Designing a nanobody against a Massilia HAF repeat-containing protein

Target, a HAF repeat-containing protein from Massilia (possibly one domain of it): MINNRGMVCGQSDLGGFCWYRGKLTQLKPLAGDTFAYSFGLNDKNQVVGVSYSLDRPRRAVMFVQGRARSLSVASHHHSEANDINDLGQIVGGFSDTIGQSMAYVSWHGTVRDLGTLGGPRRNDAGFGINDRGQIVGDVSKPNTPPEVGAATAFL

Starting nanobody, numbered sequentially along the chain: QVQLQESGGGLVQPGGSLRLSCAASGDTDNLEFVGWYRQAPGHQRELVAVKSFFGSAYYTESVKGRFTISRDNARKMVYLQMNSLKPEDTAVYYCNADNWNPYTRSIGDYYYWGQGTQVTVSS

Predicted starting complex, target first:
């Protein structure tokens, strides 16, 4: 990922990182988690992603000076932040323990569940958002292995 | 479904070594994170080590420099080499795996657990 300010964020075998103005920053997870990953970057150098631990729920985060801060996205189990626009709107997914998930938008600390975007009983996640608030995502069946599936855009 | 089977536990003297093995079977092609947990009597289960598919490893502070997690993806095996063992390492050790992947961003997940293998370090 690269923004218009020249910030680059990605993943390495050490976890998520950002590079800006010659400085490499290794992203740090929330206290008690093991890894952090960057999934979204905007032109205000705001970075979102996930804090991960093997036996605990993943938590959607924003990184401030390379350190994770919880977005407090309400979920029954897992949450992830997948993209952020220049308005600070964040899209992602949250799931339950049986592998069902739903897409959300978070803005100014308020989370809106996007519900059923392509029909009833779908597993949805938001993966992209533009500055008009238009959202694209993916749809998969419950408990489907993370194989290559058909990606479905939605607005 | 994934099944995990631990082996290699036993009784060892302080300062000794053990190598734990975990054989994975079933739908193992997408296991991105594997790890070891331990539970001593009267304690909650605690993380020992976790290893990502791409080779990153994390260790809890009390085992750093003494324990090494490794993975043989071709053989579907996970290992924990435990050196310089101490009485406080006495516990049941569990192999664990997660089907979540930060690169595919899978939405749902399941945690897979083995049956456990006892490690006893005599005082």
């Amino acid at each position: 990922m690269i923004n218009n300010r020249g910030m680059v964020c990605g993943q390495s075998d050490l976890g998520g990182f950002c590079w800006y103005r010659g400085k490499l920053t290794q992203l740090k997870p929330l206290a008690g988690d093991t890894f952090a990953y960057s999934f979204g970057l905007n032109d205000k150098n705001q970075v979102v992603g996930v804090s991960y631990s093997l036996d605990r729920p993943r938590r959607a985060v924003m990184f401030v000076q390379g350190r994770a801060r919880s977005l407090s996205v309400a979920s029954h189990h897992h949450s992830e932040a997948n993209d952020i626009n220049d308005l600070g709107q964040i899209v992602g997914g949250f799931s339950d323990t049986i592998g069902q998930s739903m897409a959300y938008v978070s803005w100014h600390g308020t989370v809106r569940d996007l519900g059923t975007l392509g029909g009833p009983r779908r597993n949805d996640a938001g993966f992209g958002i533009n500055d008009r608030g238009q959202i694209v995502g993916d749809v998969s069946k419950p408990n489907t292995p993370p194989e290559v599936g058909a990606a479905t855009a939605f607005l | 479904q994934v099944q995990l089977q631990e082996s290699g536990g036993g009784l060892v003297q302080p300062g000794g070594s053990l190598r734990l093995s975990c054989a994975a079977s079933g739908d193992t092609d997408n296991l991105e994170f594997v790890g070891w947990y331990r539970q001593a009597p009267g304690h909650q289960r605690e993380l020992v080590a976790v290893k990502s598919f791409f080779g990153s490893a994390y260790y809890t502070e009390s085992v750093k420099g003494r324990f090494t997690i490794s993975r043989d993806n071709a053989r579907k095996m996970v290992y924990l080499q435990m050196n310089s063992l101490k009485p406080e390492d006495t516990a049941v050790y569990y192999c664990n795996a997660d089907n979540w992947n930060p690169y595919t961003r899978s939405i749902g997940d399941y945690y897979y657990w083995g049956q456990g293998t006892q490690v006893t370090v005599s005082s």

Every structure and binding effect described here is computed rather than measured.

1. What does S52→N / Y103→F do in the binder's CDR2 and CDR3? Result: the modelled interface improves, and this design becomes the incumbent. S52 only grazes target D13, whereas the longer N52 hydrogen-bonds to its backbone and rests against target F35. Binder F54 also reaches D13. F103 keeps the tyrosine's contact with target Q11, so the visible gains lie in CDR2, though neither swap is tested alone.

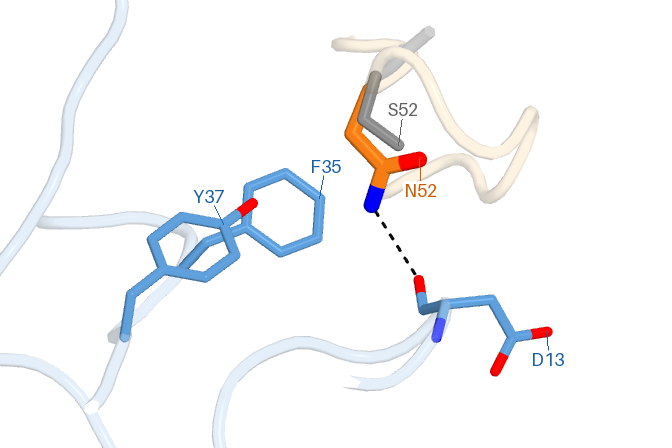
S52→N beside target D13, F35 and Y37, with the old side chain gray, the new one orange and target residues blue. Throughout, dashed lines are the polar contacts of just the one model drawn; a bond that most other predictions lack is treated as absent in the text.

2. How does N96→Y / I107→G fare in CDR3? Result: it is inferior by the score. Y96 extends its packing from target L54 to D55, and binder R45 gains a salt bridge to D55. However, binder D98 and W113 lose their packing on those residues, perhaps displaced by the ring. Glycine also gives up I107's faint contacts with target S95 and N123.

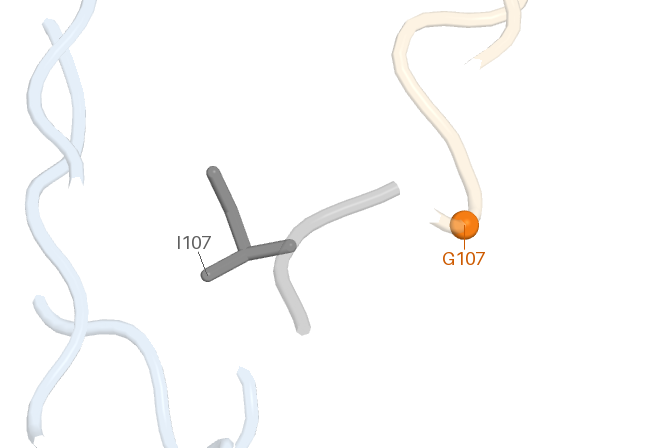
I107→G, with the old binder laid onto the new pose and no target residue close enough to draw.

3. What follows from F33→L / S56→K / D109→N, one swap in each CDR? Result: the modelled interface deteriorates sharply. L33 reaches target L54 but loses the phenylalanine's packing on target F35 and Y37. K56 trades serine's hydrogen bonds to target D13 for contact with L14, despite its complementary charge. N109 lets go of target H78, and binder Y58 leaves target T34.

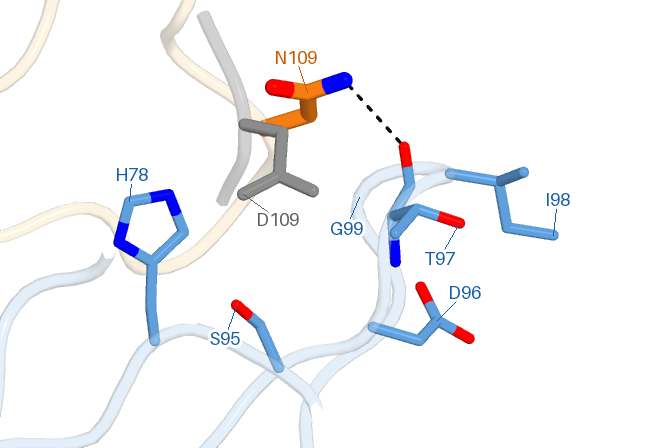
D109→N near target H78 and the stretch from S95 to G99.

4. Is there room for V34→I / N52→H / S106→R, again across all three CDRs? Result: the calculation strongly disfavors it, and no reliable pose emerges. In the incumbent, V34 and S106 contribute little contact, while N52 bonds to the backbone of target D13. A bulkier histidine may not fit there, but the cause cannot be isolated.

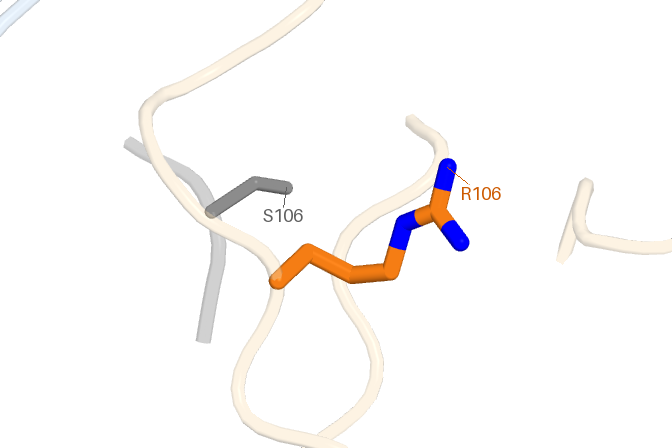
S106→R, with no target residue close enough to draw.

5. What happens with N96→H / R105→I / Y110→L, all in CDR3? Result: it is predicted to be very harmful, leaving the binder's placement uncertain. N96 normally packs against target L54 and R105 against target F39, while Y110 only brushes target N123. A short, branched isoleucine may lack arginine's reach.

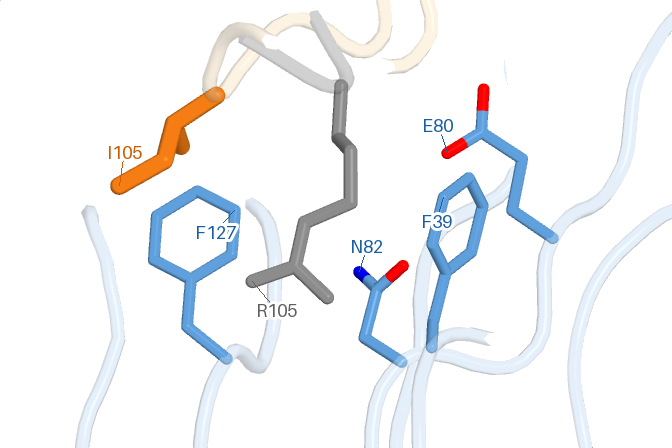
R105→I near target F39, E80, N82 and F127.

6. How does S56→E / D98→S, in CDR2 and CDR3, compare? Result: it is far inferior by the score. E56 replaces serine's hydrogen bonds to target D13 with a nearby negative charge, which probably repels it. S98 loses the aspartate's hydrogen bond to target Y52 and most of its contact with L54.

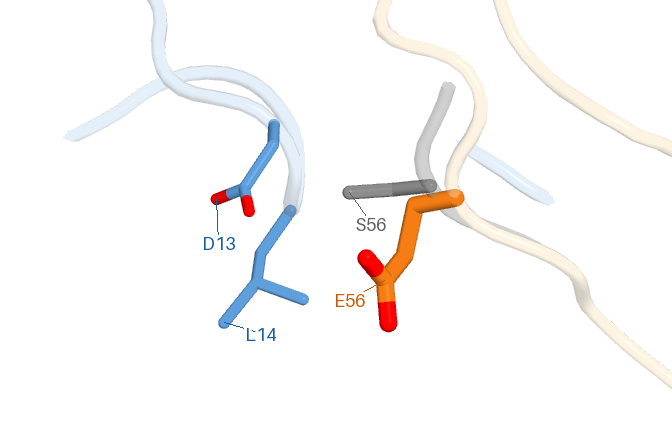
S56→E beside target D13 and L14.

7. What comes of F33→I / S56→K / R105→N, spread over the three CDRs? Result: the modelled interface deteriorates greatly, with no trustworthy pose. The swaps remove the ring lying on target F35, Y37 and Y52, the hydroxyl at target D13 and the long side chain on target F39. Any of these losses could matter.

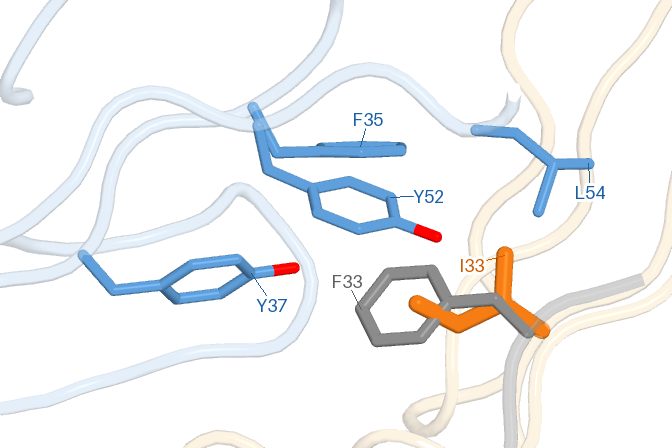
F33→I near target F35, Y37, Y52 and L54.

8. And V34→N / S56→H / R105→V, also one per CDR? Result: the calculation heavily disfavors this set and cannot place it with confidence. V34 has little contact with target L54 to lose, so replacing the binder's partners for target D13 and F39 is the likelier cause. A polar residue at 34 might also disturb the nanobody's fold.

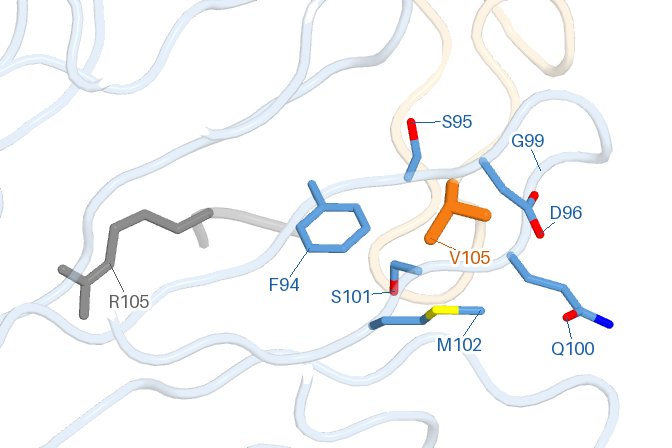
R105→V, laid onto the earlier design's pose, near target F94 to D96 and G99 to M102.

9. What is the effect of V50→S / S56→P / N96→S in CDR2 and CDR3? Result: it is predicted to be harmful, and the binder adopts a different pose. Both new serines give up their predecessors' packing on target L54. Proline has no hydroxyl to offer target D13 and ends up just grazing D55. Losing both holds may explain the shift.

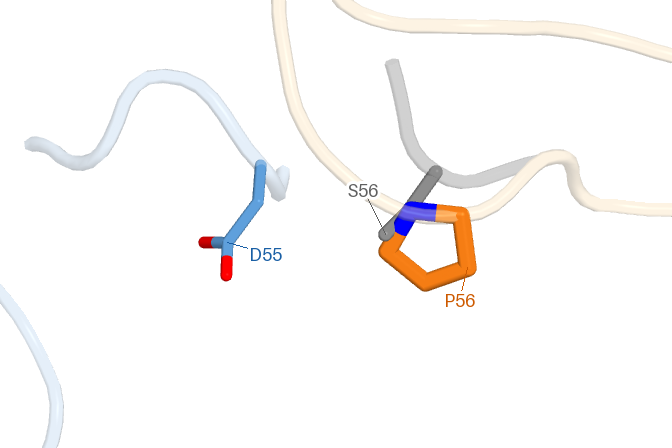
S56→P near target D55, with the old binder laid onto the new pose.

10. Where does N52→W / W100→E / R105→F, in CDR2 and CDR3, lead? Result: the design is much inferior by the score and has no dependable pose. The incumbent's W100 nestles among target Y37, F39, V50, Y52 and R58 and hydrogen-bonds to E80. Glutamate would forfeit that broad packing and bring like charges together, although the other swaps may contribute.

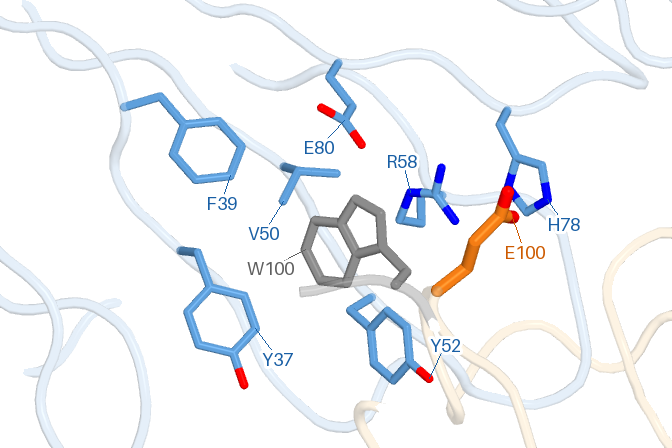
W100→E, laid onto the earlier design's pose, among target Y37, F39, V50, Y52, R58, H78 and E80.

11. What about W100→E / R105→F / D109→Y, confined to CDR3? Result: this is predicted to be severely harmful, again without a convincing pose. Binder N52 is intact this time, which points toward the two swaps shared with round 10. Still, replacing D109, which bonds to target H78, clouds the comparison.

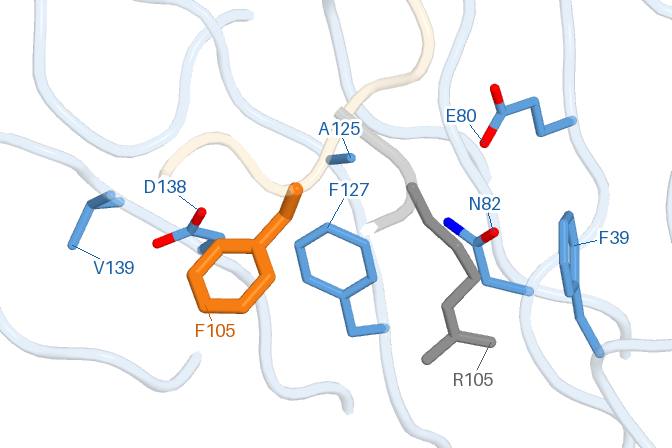
R105→F, laid onto the earlier design's pose, near target F39, E80, N82 and F127.

12. How is Y58→I / W100→N / I107→Y, in CDR2 and CDR3, judged? Result: it is strongly disfavored by the calculation, and the pose is unresolved. Asparagine is neutral but cannot cover the tryptophan's aromatic site, suggesting that size matters there beyond charge. Removing the binder's Y58 ring from target T34 and enlarging the lightly engaged I107 could add to the loss.

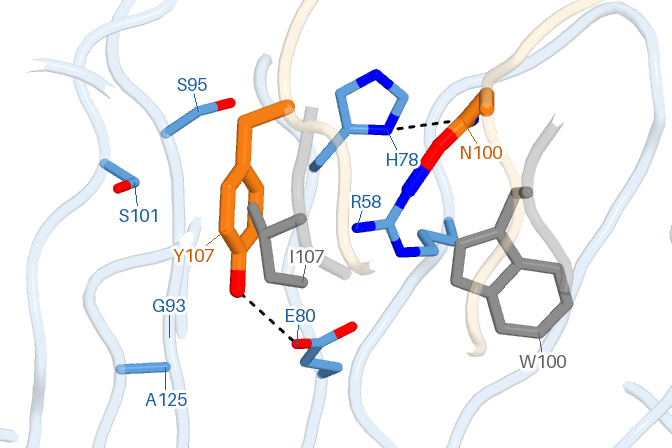
W100→N / I107→Y near target R58, H78, E80, G93 and S101.

13. What does G108→E / D109→S / Y111→R bring to CDR3? Result: it is superior by the score and becomes the incumbent. Y111 only skims target H78, whereas R111 packs on L54 and hydrogen-bonds to the backbone of target S53, L54 and R56. Arginine's several donors suit backbone carbonyls, apparently outweighing the like charge of nearby target R58. S109 exchanges the aspartate's bond to H78 for one to R58, which binder I107 also bonds through its backbone. E108 adds packing on target G99.

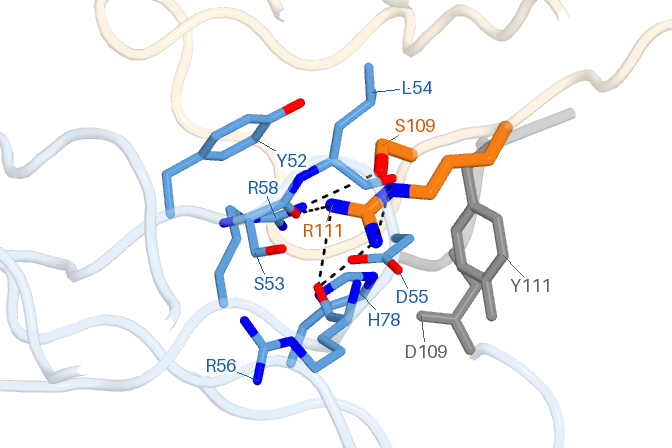
Y111→R / D109→S beside target Y52 to R56, R58 and H78.

14. How does G35→Q / V50→F / D98→N perform, with one swap per CDR? Result: the modelled interface deteriorates badly, and no pose is credible. All three original residues border target L54, so larger side chains at binder 35 and 50 may crowd it. Asparagine could also weaken the hydrogen bond that D98 makes to target Y52.

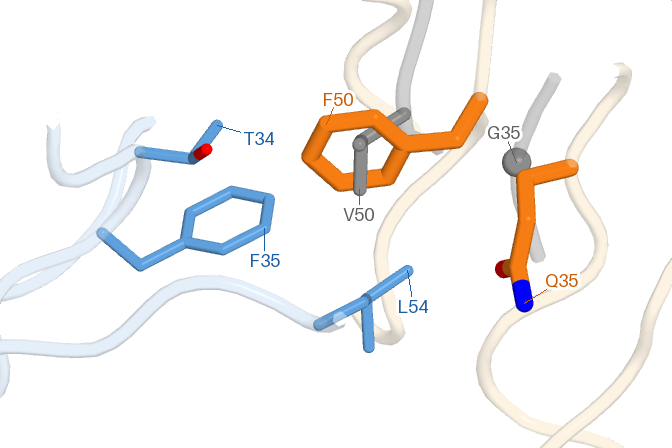
V50→F / G35→Q near target T34, F35 and L54.

15. What changes with N52→T / F54→R / E108→L in CDR2 and CDR3? Result: the swaps are together predicted to be helpful, giving a new incumbent. T52 hydrogen-bonds to the side chain of target D13 instead of its backbone, leaving target F35. R54 keeps the phenylalanine's contact with D13 and loses S12; its charge suits the site, though no salt bridge appears. L108 extends packing from target G99 to S101 and R122, plausibly a better fit for a nonpolar side chain. Elsewhere, binder F33 moves from target Y37 toward L54, and binder V50 loses its packing.

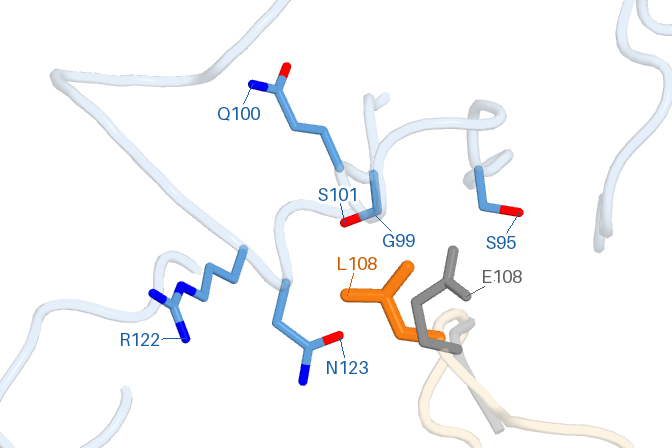
E108→L near target S95, G99, Q100, S101, R122 and N123.

16. What does T52→S / I107→V / L108→E do in CDR2 and CDR3? Result: the calculation disfavors it, so the incumbent stays. Each of the first two swaps removes just one carbon. Yet S52 loses the hydrogen bond to target D13, and V107 no longer packs on target H78, S79 and E80. E108 bonds to target N123 but abandons the leucine's packing, and binder R45 loses its salt bridge to target D55. The lost contacts seem to outweigh the new ones.

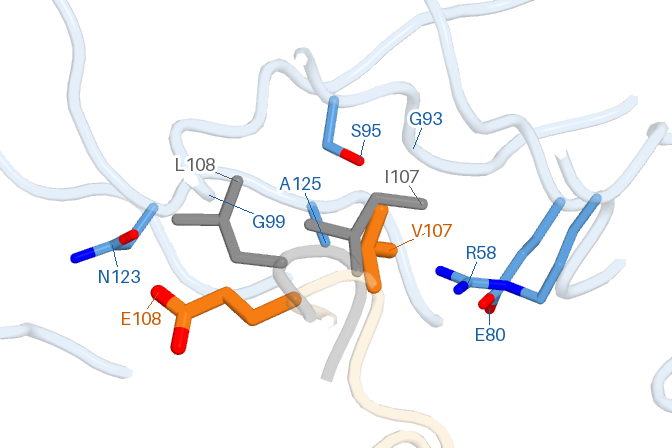
I107→V / L108→E near target R58, E80, G93, G99 and N123.

The best design comes from round 15 and carries S52→T / F54→R / Y103→F / G108→L / D109→S / Y111→R relative to the start. It is far superior to the start by the score, with a confidently predicted interface.

Its sequence: QVQLQESGGGLVQPGGSLRLSCAASGDTDNLEFVGWYRQAPGHQRELVAVKTFRGSAYYTESVKGRFTISRDNARKMVYLQMNSLKPEDTAVYYCNADNWNPFTRSILSYRYWGQGTQVTVSS

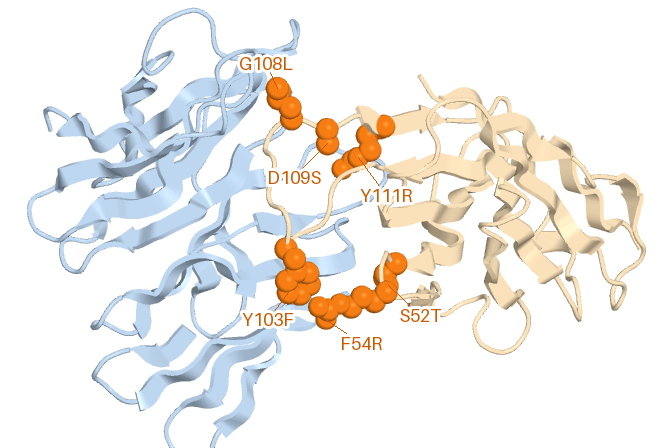
The final complex, with the target pale blue, the binder pale orange and side chains that differ from the start as orange spheres.

The predictions favor aromatic packing at the center: binder W100 among target Y37, F39, V50 and Y52, bonded to E80, with F33 on target F35 and Y52, and the long R105 on F39. Target D13 is best served by small hydrogen-bonding residues, T52 and S56. The target's S53 to R56 loop suits the polar set of binder Y37, R45, N96, D98 and R111, with D98 also bonding to target Y52. Binder I107 and L108 supply aliphatic packing around target S101, while S109 bonds to target R58.

The calculations argue against replacing binder F33, S56, N96, D98, W100 or R105, adding bulky rings at binder 50 or 52, shortening I107, or bringing acids close to target D13 or E80. Because every round combines swaps, these preferences for individual positions remain inferences.